# Shaping a nanobody against a fungal AbiEii/AbiGii family protein

The target is a protein of the nucleotidyl transferase AbiEii/AbiGii toxin family, from the fungal group Eurotiomycetidae. The binding site is a largely helical surface where a hydrophobic patch sits among charged, mostly acidic side chains.

Target sequence: MASPEKKSYLDKRDFEQGLKALDEEMGKNEMIAAFAPIRMITAGGFLAVMYLQSRSSTGDLDYLLEPEWAKDPDIQRPLKEAIFRTGERLFFDTEWANEDVALFVTSSTREELFRKAEEQNIVLFKGENLVLLAAPMEWAVERKIRRIYAVDRGRKAEFDMNDCLAMLKCLRERQDGPLDREYIRTLNVNSFDVLPDHQIMDLIATAYRDKYNEEIFR

Starting nanobody: QVQLVESGGSLVQPGGSLRLSCAASGRGYRTTHIGWFRQAPGKEREFVAAIRLDDGKMNYADSAKGRFTLSRDNTKNTVYLQMNSLKPDDTAVYYCAALAVDTELSYPRYKLYWGQGTQVTVSS

This is the structural model for those sequences.
């Protein structure tokens, strides 16, 4: 009977082990090795765990593959295979890393996100075969604000707020001062129909002040 | 933009040899990798071999190891694929591909370019 129980939530050490193992598995494929390194960007819970340390664990690594390989089965197929083998090897869920976010990202948006991620230059992992960069912090913030705005989700709403505040703090530190509130509210890389309202922005500002004892918006 | 010119495809008997060549050229891009792929009728395109131009590292698919050899002419940005001990299963259209980085942008933007292909037929 007895398959070992697969780990559904991964902490920082799990991801460090997973990324190292993934890099090794990728190198076993001659096509990936021939064109290494393969670049990805990520945001969401992984960024919160690994870079911002705003929470201790998350369910998966949501990535976007670089534009030149995004639709190439000679890379995509062995990459998915390497992810699967890593999960089996470490007893992670087989979808511990996935590109599900790509459903919401056009080709032109993917190119823009990669351009901005390269300019931001926050490297989360660098191995022989894999380079993982943080997605643009503005895009990560936009996604969190919209999750907070759209849904009352109990415990997940608290995680989303905490992640959002950590991301905003990162942006504030990067420009050495409070952010333009209207600029943040109107971030809309994915062209959603509805922008966050001023009430949610006030809630975020209040939560930020309560947590960090400084103002986030000017 | 990178332009690729392939040549050398021909009809040969089993056990024979061919040398394919691929010349890459273009303004505003620096080619970082040149590789060979092939596609037989009714099959998916498959990787054959590639060379990383900055350090000369070469990688070969299992089907090519021991029989196919990459070489290059650095002065011409040209890569050769020497194919020995050819078998009927090697019959395919062979495509050159080049991975190149845009040298005019402030960030690295890589693109993969493909040649038109050259037919290799191994038959008695």
């Amino acid at each position: 009977m007895a398959s070992p129980e697969k780990k559904s939530y991964l902490d920082k050490r799990d991801f460090e082990q997973g990324l190292k193992a993934l890099d090794e598995e990728m190198g076993k494929n001659e096509m990936i090795a021939a064109f290494a390194p393969i670049r990805m960007i990520t945001a969401g819970g992984f960024l919160a765990v690994m870079y911002l340390q705003s929470r201790s664990s998350t369910g998966d690594l949501d990535y976007l593959l670089e534009p030149e390989w995004a639709k190439d089965p000679d890379i995509q197929r062995p990459l998915k295979e390497a992810i699967f083998r890593t999960g089996e090897r470490l007893f992670f869920d087989t979808e511990w890393a996935n590109e599900d976010v790509a459903l919401f990202v056009t080709s032109s948006t993917r190119e823009e996100l990669f351009r901005k991620a390269e300019e931001q230059n926050i490297v989360l992992f660098k191995g022989e075969n894999l380079v993982l960069l943080a997605a643009p912090m503005e895009w990560a913030v936009e996604r969190k604000i919209r999750r907070i705005y759209a849904v009352d989700r109990g415990r997940k709403a608290e995680f989303d707020m905490n992640d959002c505040l950590a991301m905003l703090k990162c942006l504030r530190e990067r420009q050495d001062g409070p952010l333009d509130r209207e600029y943040i509210r109107t971030l809309n890389v994915n062209s959603f129909d509805v922008l966050p309202d001023h009430q949610i922005m006030d809630l975020i500002a209040t939560a930020y002040r309560d947590k960090y004892n400084e103002e986030i918006f000017r | 933009q990178v332009q690729l010119v392939e040549s050398g495809g021909s009809l040969v008997q089993p056990g024979g040899s061919l040398r394919l060549s691929c010349a890459a050229s273009g303004r505003g891009y620096r080619t970082t990798h040149i590789g060979w792929f092939r596609q037989a009728p009714g099959k998916e395109r498959e990787f054959v071999a590639a060379i990383r131009l900055d350090d000369g590292k070469m990688n070969y698919a299992d089907s090519a190891k021991g029989r196919f050899t990459l070489s290059r002419d650095n002065t011409k940005n040209t890569v050769y694929l020497q194919m020995n001990s050819l078998k009927p299963d090697d019959t395919a259209v062979y495509y050159c591909a080049a991975l190149a980085v845009d040298t005019e942008l402030s960030y690295p933007r890589y693109k993969l370019y493909w040649g038109q292909g050259t037919q290799v037929t191994v038959s008695s």

All structures and binding outcomes here are computed rather than measured. Numbering runs sequentially along each chain, without an antibody scheme.

At the start, the nanobody's His33, Phe37, Ala50 and Leu99 surround target Phe35, while its Phe47 lies against target Glu30, Met31 and Ala34. CDR3, the third binding loop, also reaches target Arg39, Trp69, Glu111, Arg115 and Glu118. Every mutation is in the nanobody, and each mutant is compared with the baseline, the best design so far.

## Arg57, Ala59, Tyr99 and Asn112

Is it an upgrade to put arginine in place of Lys57, alanine in place of Asn59, tyrosine in place of Leu99 and asparagine in place of Leu112?

Prediction: No, a large downgrade.

In the baseline, Asn59 hydrogen-bonds to target Glu30, and Leu99 and Leu112 rest on target Phe35 and Trp69. Alanine cannot make that bond, and asparagine is a polar substitute for leucine. Either could hurt, but the mutant has no reliable modelled placement to inspect.

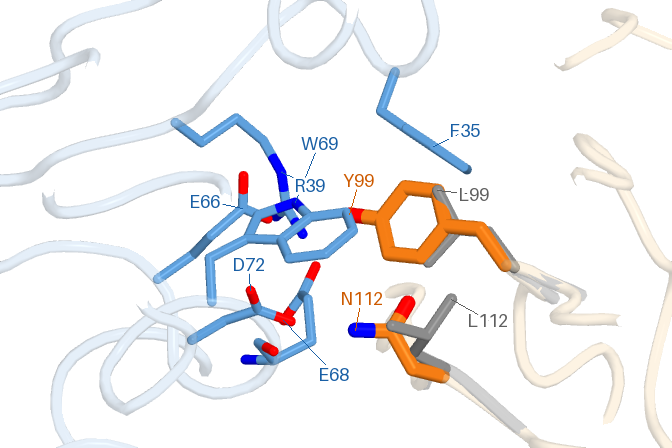
Asn112 and Tyr99 are overlaid on the baseline pose near target Phe35 and Trp69, with old side chains gray, new ones orange and target residues blue. Dashes in these pictures mark polar contacts in a single prediction; the text follows the consensus of the predictions, so the two can differ.

## Asp59, Glu107, Phe108 and Leu110

With aspartate in place of Asn59, glutamate in place of Tyr107, phenylalanine in place of Pro108 and leucine in place of Tyr110, is the binder stronger or weaker?

Prediction: Weaker.

Asn59 and Tyr107 contact target Glu30 and Glu118 respectively, so both new acids would face negative charge. Repulsion is plausible, though the pose is uncertain and the other two mutations also alter contacting residues.

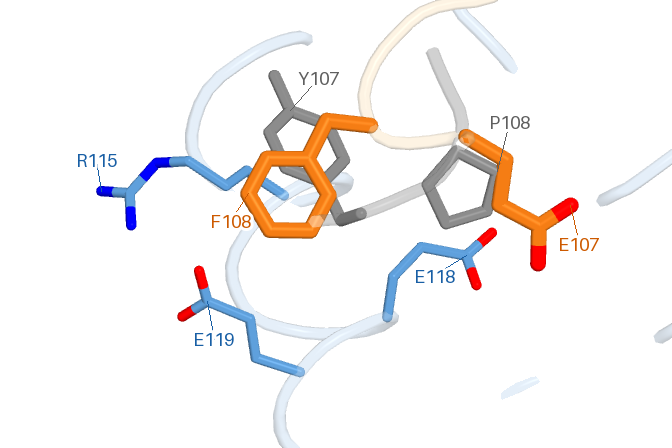
Glu107 and Phe108 are overlaid on the baseline pose beside target Arg115, Glu118 and Glu119.

## Glu110

Does glutamate in place of Tyr110 compromise binding?

Prediction: Yes, it does.

Tyr110, in CDR3, lies against target Arg39. An acid might seem a natural partner for arginine, but target Glu66 and Glu68 are also nearby. With no dependable pose, both charge repulsion and the missing ring remain possible causes.

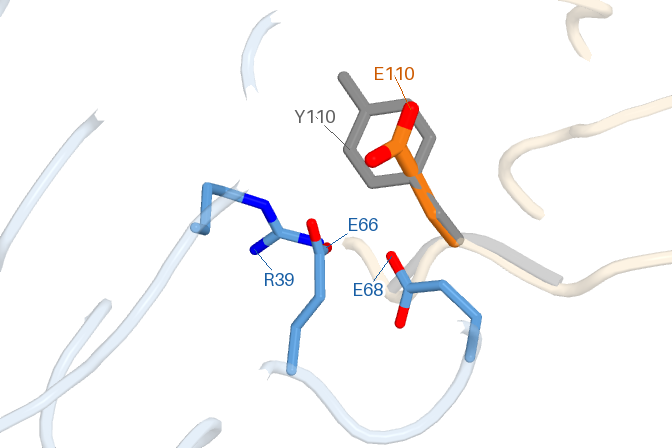
Glu110 is overlaid on the baseline pose near target Arg39, Glu66 and Glu68.

## Asp107 and Arg111

Do aspartate in place of Tyr107 and arginine in place of Lys111 weaken the interaction?

Prediction: Yes, they weaken it.

Lys111 only grazes target Glu68, and arginine keeps its charge. The likelier culprit is trading Tyr107's broad contact with target Arg115 and Glu118 for a short acid, although the new contacts cannot be assigned.

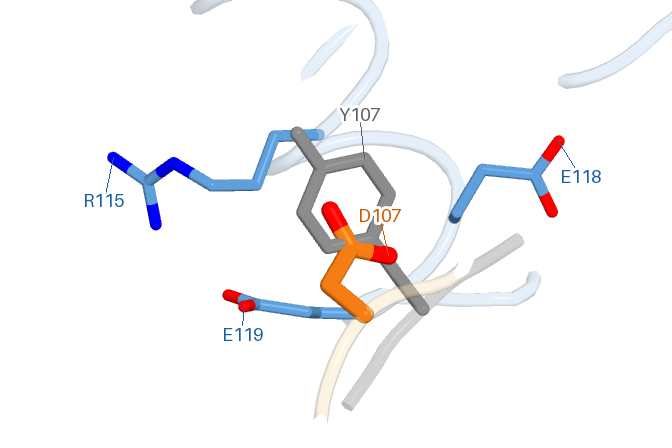
Asp107 is overlaid on the baseline pose beside target Arg115, Glu118 and Glu119.

## Val108 and Trp110

Would valine in place of Pro108 and tryptophan in place of Tyr110 disrupt binding?

Prediction: Yes, binding suffers.

Pro108 touches target Glu118 and may hold CDR3 in shape, while tryptophan may be too bulky for tyrosine's spot on target Arg39. The mutant's placement is too uncertain to test either idea.

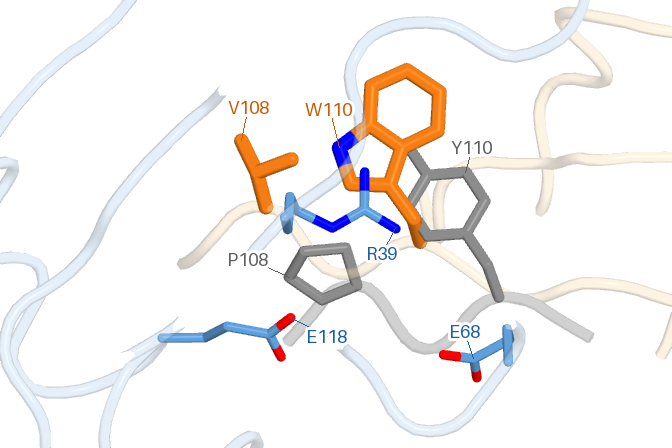
Trp110 and Val108 appear with target Arg39, Glu68 and Glu118.

## Thr58

What is the effect of threonine in place of Met58?

Prediction: Neutral.

Neither side chain at this CDR2 position keeps in contact with the target. Nanobody Lys65 adds some packing against target Glu30 without evident benefit, and the starting design remains the baseline.

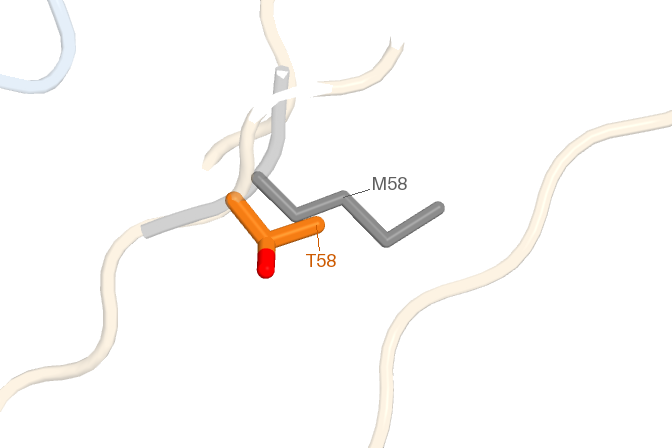
Threonine in place of Met58 is shown with no target residue close enough to draw.

## Ile31

Is isoleucine in place of Thr31 an upgrade?

Prediction: Yes, an upgrade.

This CDR1 position makes no lasting target contact before or after. Nearby nanobody His33, however, gains a hydrogen bond to the backbone of target Ala34, so isoleucine may help indirectly by adjusting the loop. Ile31 joins the baseline.

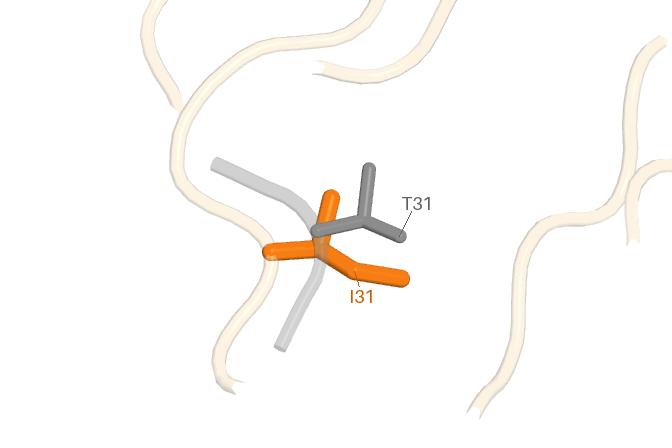
Isoleucine in place of Thr31 is shown with no target residue in drawing range.

## Gln59, Asp107, Leu110 and Val111

With glutamine in place of Asn59, aspartate in place of Tyr107, leucine in place of Tyr110 and valine in place of Lys111, is the binder stronger or weaker?

Prediction: Much weaker.

The mutations remove two rings that lean on target arginines and lengthen the amide that bonds to target Glu30. These costs may add up, but no trustworthy pose emerges to apportion them.

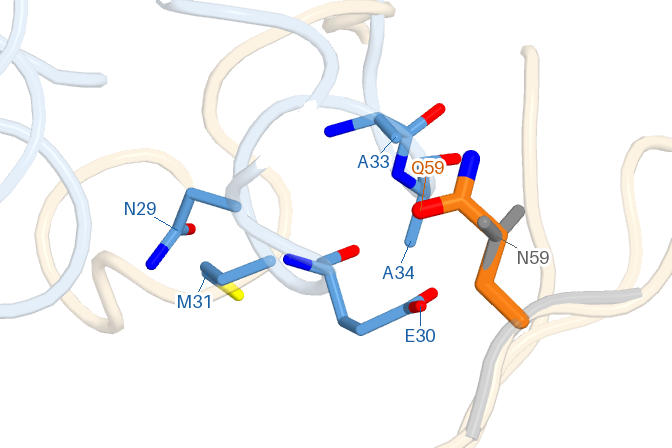
Gln59 is overlaid on the baseline pose near target Glu30, Ala33 and Ala34.

## Ile33, Ile50, Trp109 and His111

Do isoleucine in place of both His33 and Ala50, tryptophan in place of Arg109 and histidine in place of Lys111 compromise binding?

Prediction: Yes, severely.

His33 and Ala50 flank target Phe35, where branched side chains may fit poorly despite being hydrophobic. The replacements also cannot reproduce His33's hydrogen bond or Arg109's salt bridge to target Glu111. How the mutant would sit is unclear.

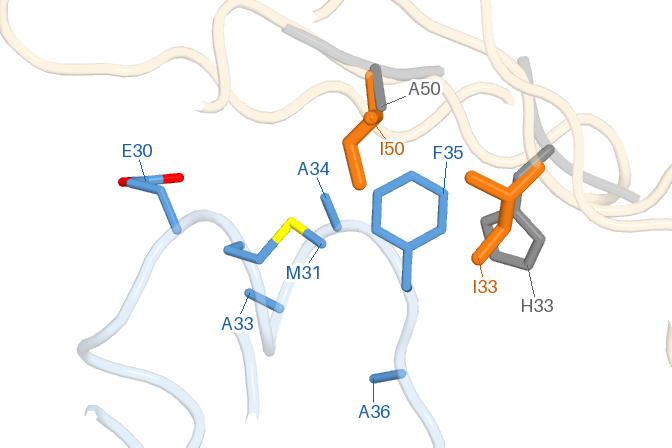
Ile33 and Ile50 are overlaid on the baseline pose around target Ala34 and Phe35.

## Trp52, Tyr99, Val107 and Ser109

Do tryptophan in place of Arg52, tyrosine in place of Leu99, valine in place of Tyr107 and serine in place of Arg109 weaken the interaction?

Prediction: Yes, greatly.

Arg52 brushes target Ala36 and Leu99 meets target Phe35, so large rings might crowd this patch. Meanwhile, valine and serine shorten two CDR3 side chains that reach the target. The pose is unresolved, and no single mutation can be blamed.

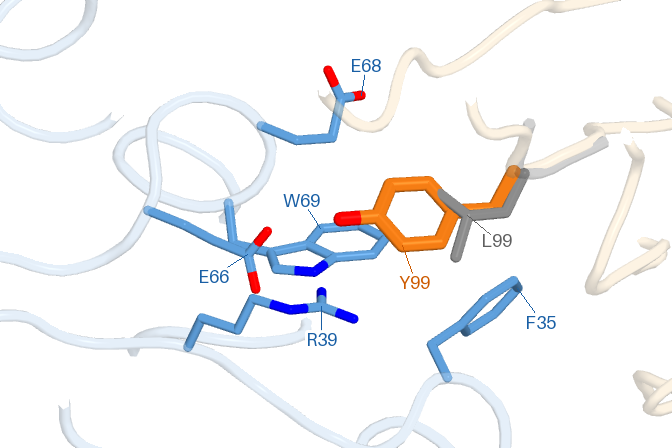
Tyr99 is overlaid on the baseline pose near target Phe35, Arg39 and Trp69.

## Asn33, Val50, Gly59 and Lys109

Would asparagine in place of His33, valine in place of Ala50, glycine in place of Asn59 and lysine in place of Arg109 disrupt binding?

Prediction: Yes, badly.

Lysine preserves the charge, but glycine deletes the side chain bonded to target Glu30, and the pocket around target Phe35 again changes shape. Both are reasonable suspects, though the new contacts are uncertain.

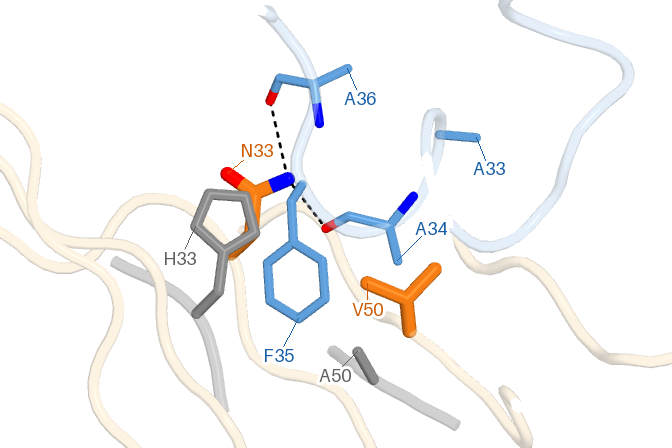
Asn33 and Val50 appear with target Ala33, Ala34, Phe35 and Ala36.

## Lys99 and Asn102

What is the effect of lysine in place of Leu99 and asparagine in place of Asp102?

Prediction: Positive.

Like leucine, Lys99 lies against target Phe35, but it adds hydrogen bonds to the backbone of target Phe35 and Pro37. A flexible hydrocarbon stem with a charged tip plausibly suits this edge of the patch. Position 102 makes no stable contact either way, though removing an acid could help against an acidic surface.

Elsewhere, nanobody His33 shifts its hydrogen bond from target Ala34 to Ala36, Phe37 reaches target Trp69, and Phe47's backbone bonds to target Asp74. Tyr107 and Pro108 lose their packing on target Arg115 and Glu118 respectively. Both mutations enter the baseline.

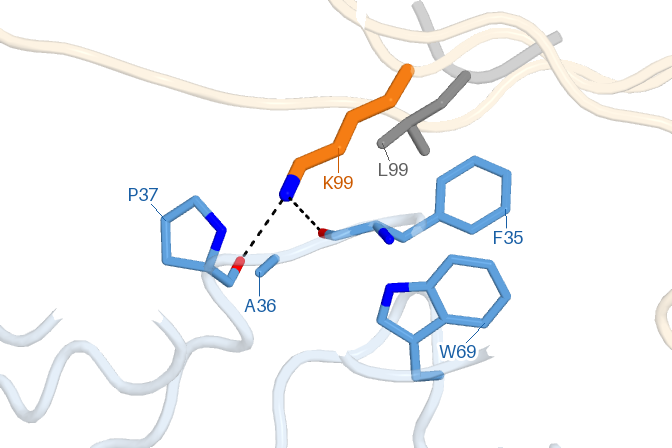
Lysine in place of Leu99 appears with target Phe35, Ala36, Pro37 and Trp69.

## Gly110

Is glycine in place of Tyr110 an upgrade?

Prediction: No, a downgrade.

The contact with target Arg39 disappears with the ring. Nanobody Lys99 also stops packing against target Phe35, and Arg52 loses a salt bridge to target Glu128, suggesting a wider loosening. A new bridge from Arg109 to target Glu68 apparently cannot compensate, and Tyr110 stays.

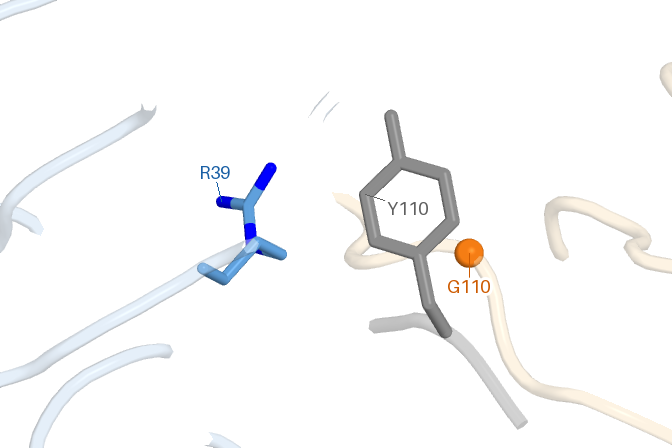
Glycine in place of Tyr110 appears with target Arg39.

## Asn55, Thr58, Asn108 and Ser109

With asparagine in place of both Asp55 and Pro108, threonine in place of Met58 and serine in place of Arg109, is the binder stronger or weaker?

Prediction: Stronger.

Where Pro108 only skims target Glu118, Asn108 packs against it and forms a hydrogen bond, a natural pairing of amide and acid. Ser109 gives up the packing that Arg109 makes in this baseline with target Arg115 and Glu118, while Tyr107 regains Arg115. Nanobody Lys99 exchanges its contacts with target Phe35 for a salt bridge to Glu66, and Phe37 leaves target Trp69.

Positions 55 and 58 in CDR2 make no persistent contact before or after. Asn108 is an appealing explanation, but it is never tested alone. All four mutations are kept.

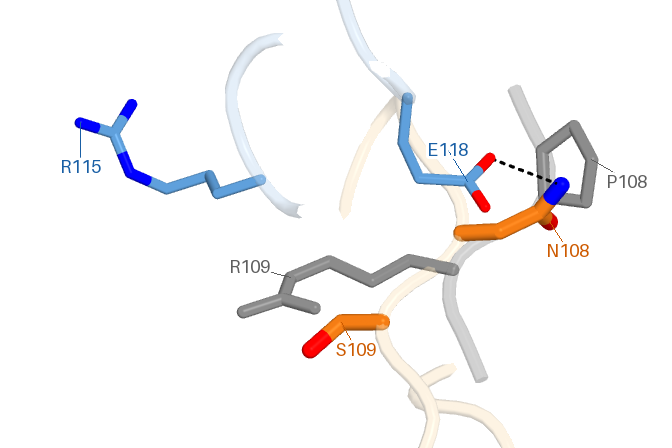
Asn108 and Ser109 appear with target Arg115 and Glu118.

## What this target wants

The best design carries Ile31, Asn55, Thr58, Lys99, Asn102, Asn108 and Ser109. It is predicted to bind far better than the start, with a confidently modelled interface.

Final nanobody: QVQLVESGGSLVQPGGSLRLSCAASGRGYRITHIGWFRQAPGKEREFVAAIRLDNGKTNYADSAKGRFTLSRDNTKNTVYLQMNSLKPDDTAVYYCAAKAVNTELSYNSYKLYWGQGTQVTVSS

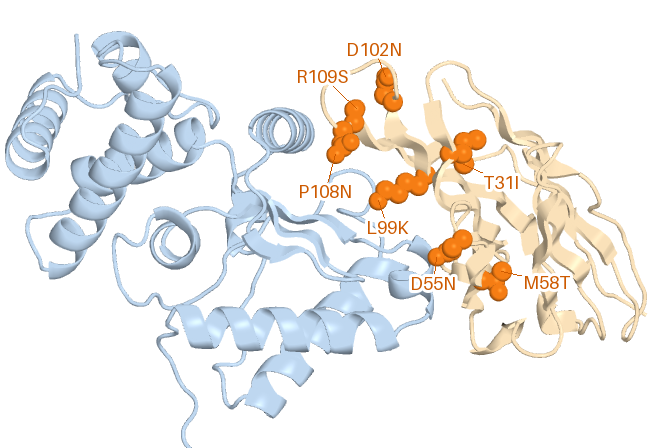
The final complex shows the target in pale blue and the nanobody in pale orange, with mutated side chains as orange spheres.

The predictions favor a snug pocket for target Phe35, built from the nanobody's His33, aromatic Phe37 and Phe47, and small Ala50, with Leu112 covering target Trp69. Around it, nanobody Asn59 and Lys65 engage target Glu30, while framework Glu44 and Arg45 pair with target Arg77 and Asp72.

In CDR3, they favor tyrosines at 107 and 110 against the target's arginines, a lysine at 99 reaching target Glu66 and Glu68, and a neutral amide at 108 for target Glu118. In CDR1, Ile31 appears to help without steady contact.

The changes to avoid, on these predictions, are replacing Tyr110, placing acids at 59 or 107, enlarging Ala50 and putting tyrosine at 99. Only the Tyr110 warning rests on single mutations; the others are inferred from combinations.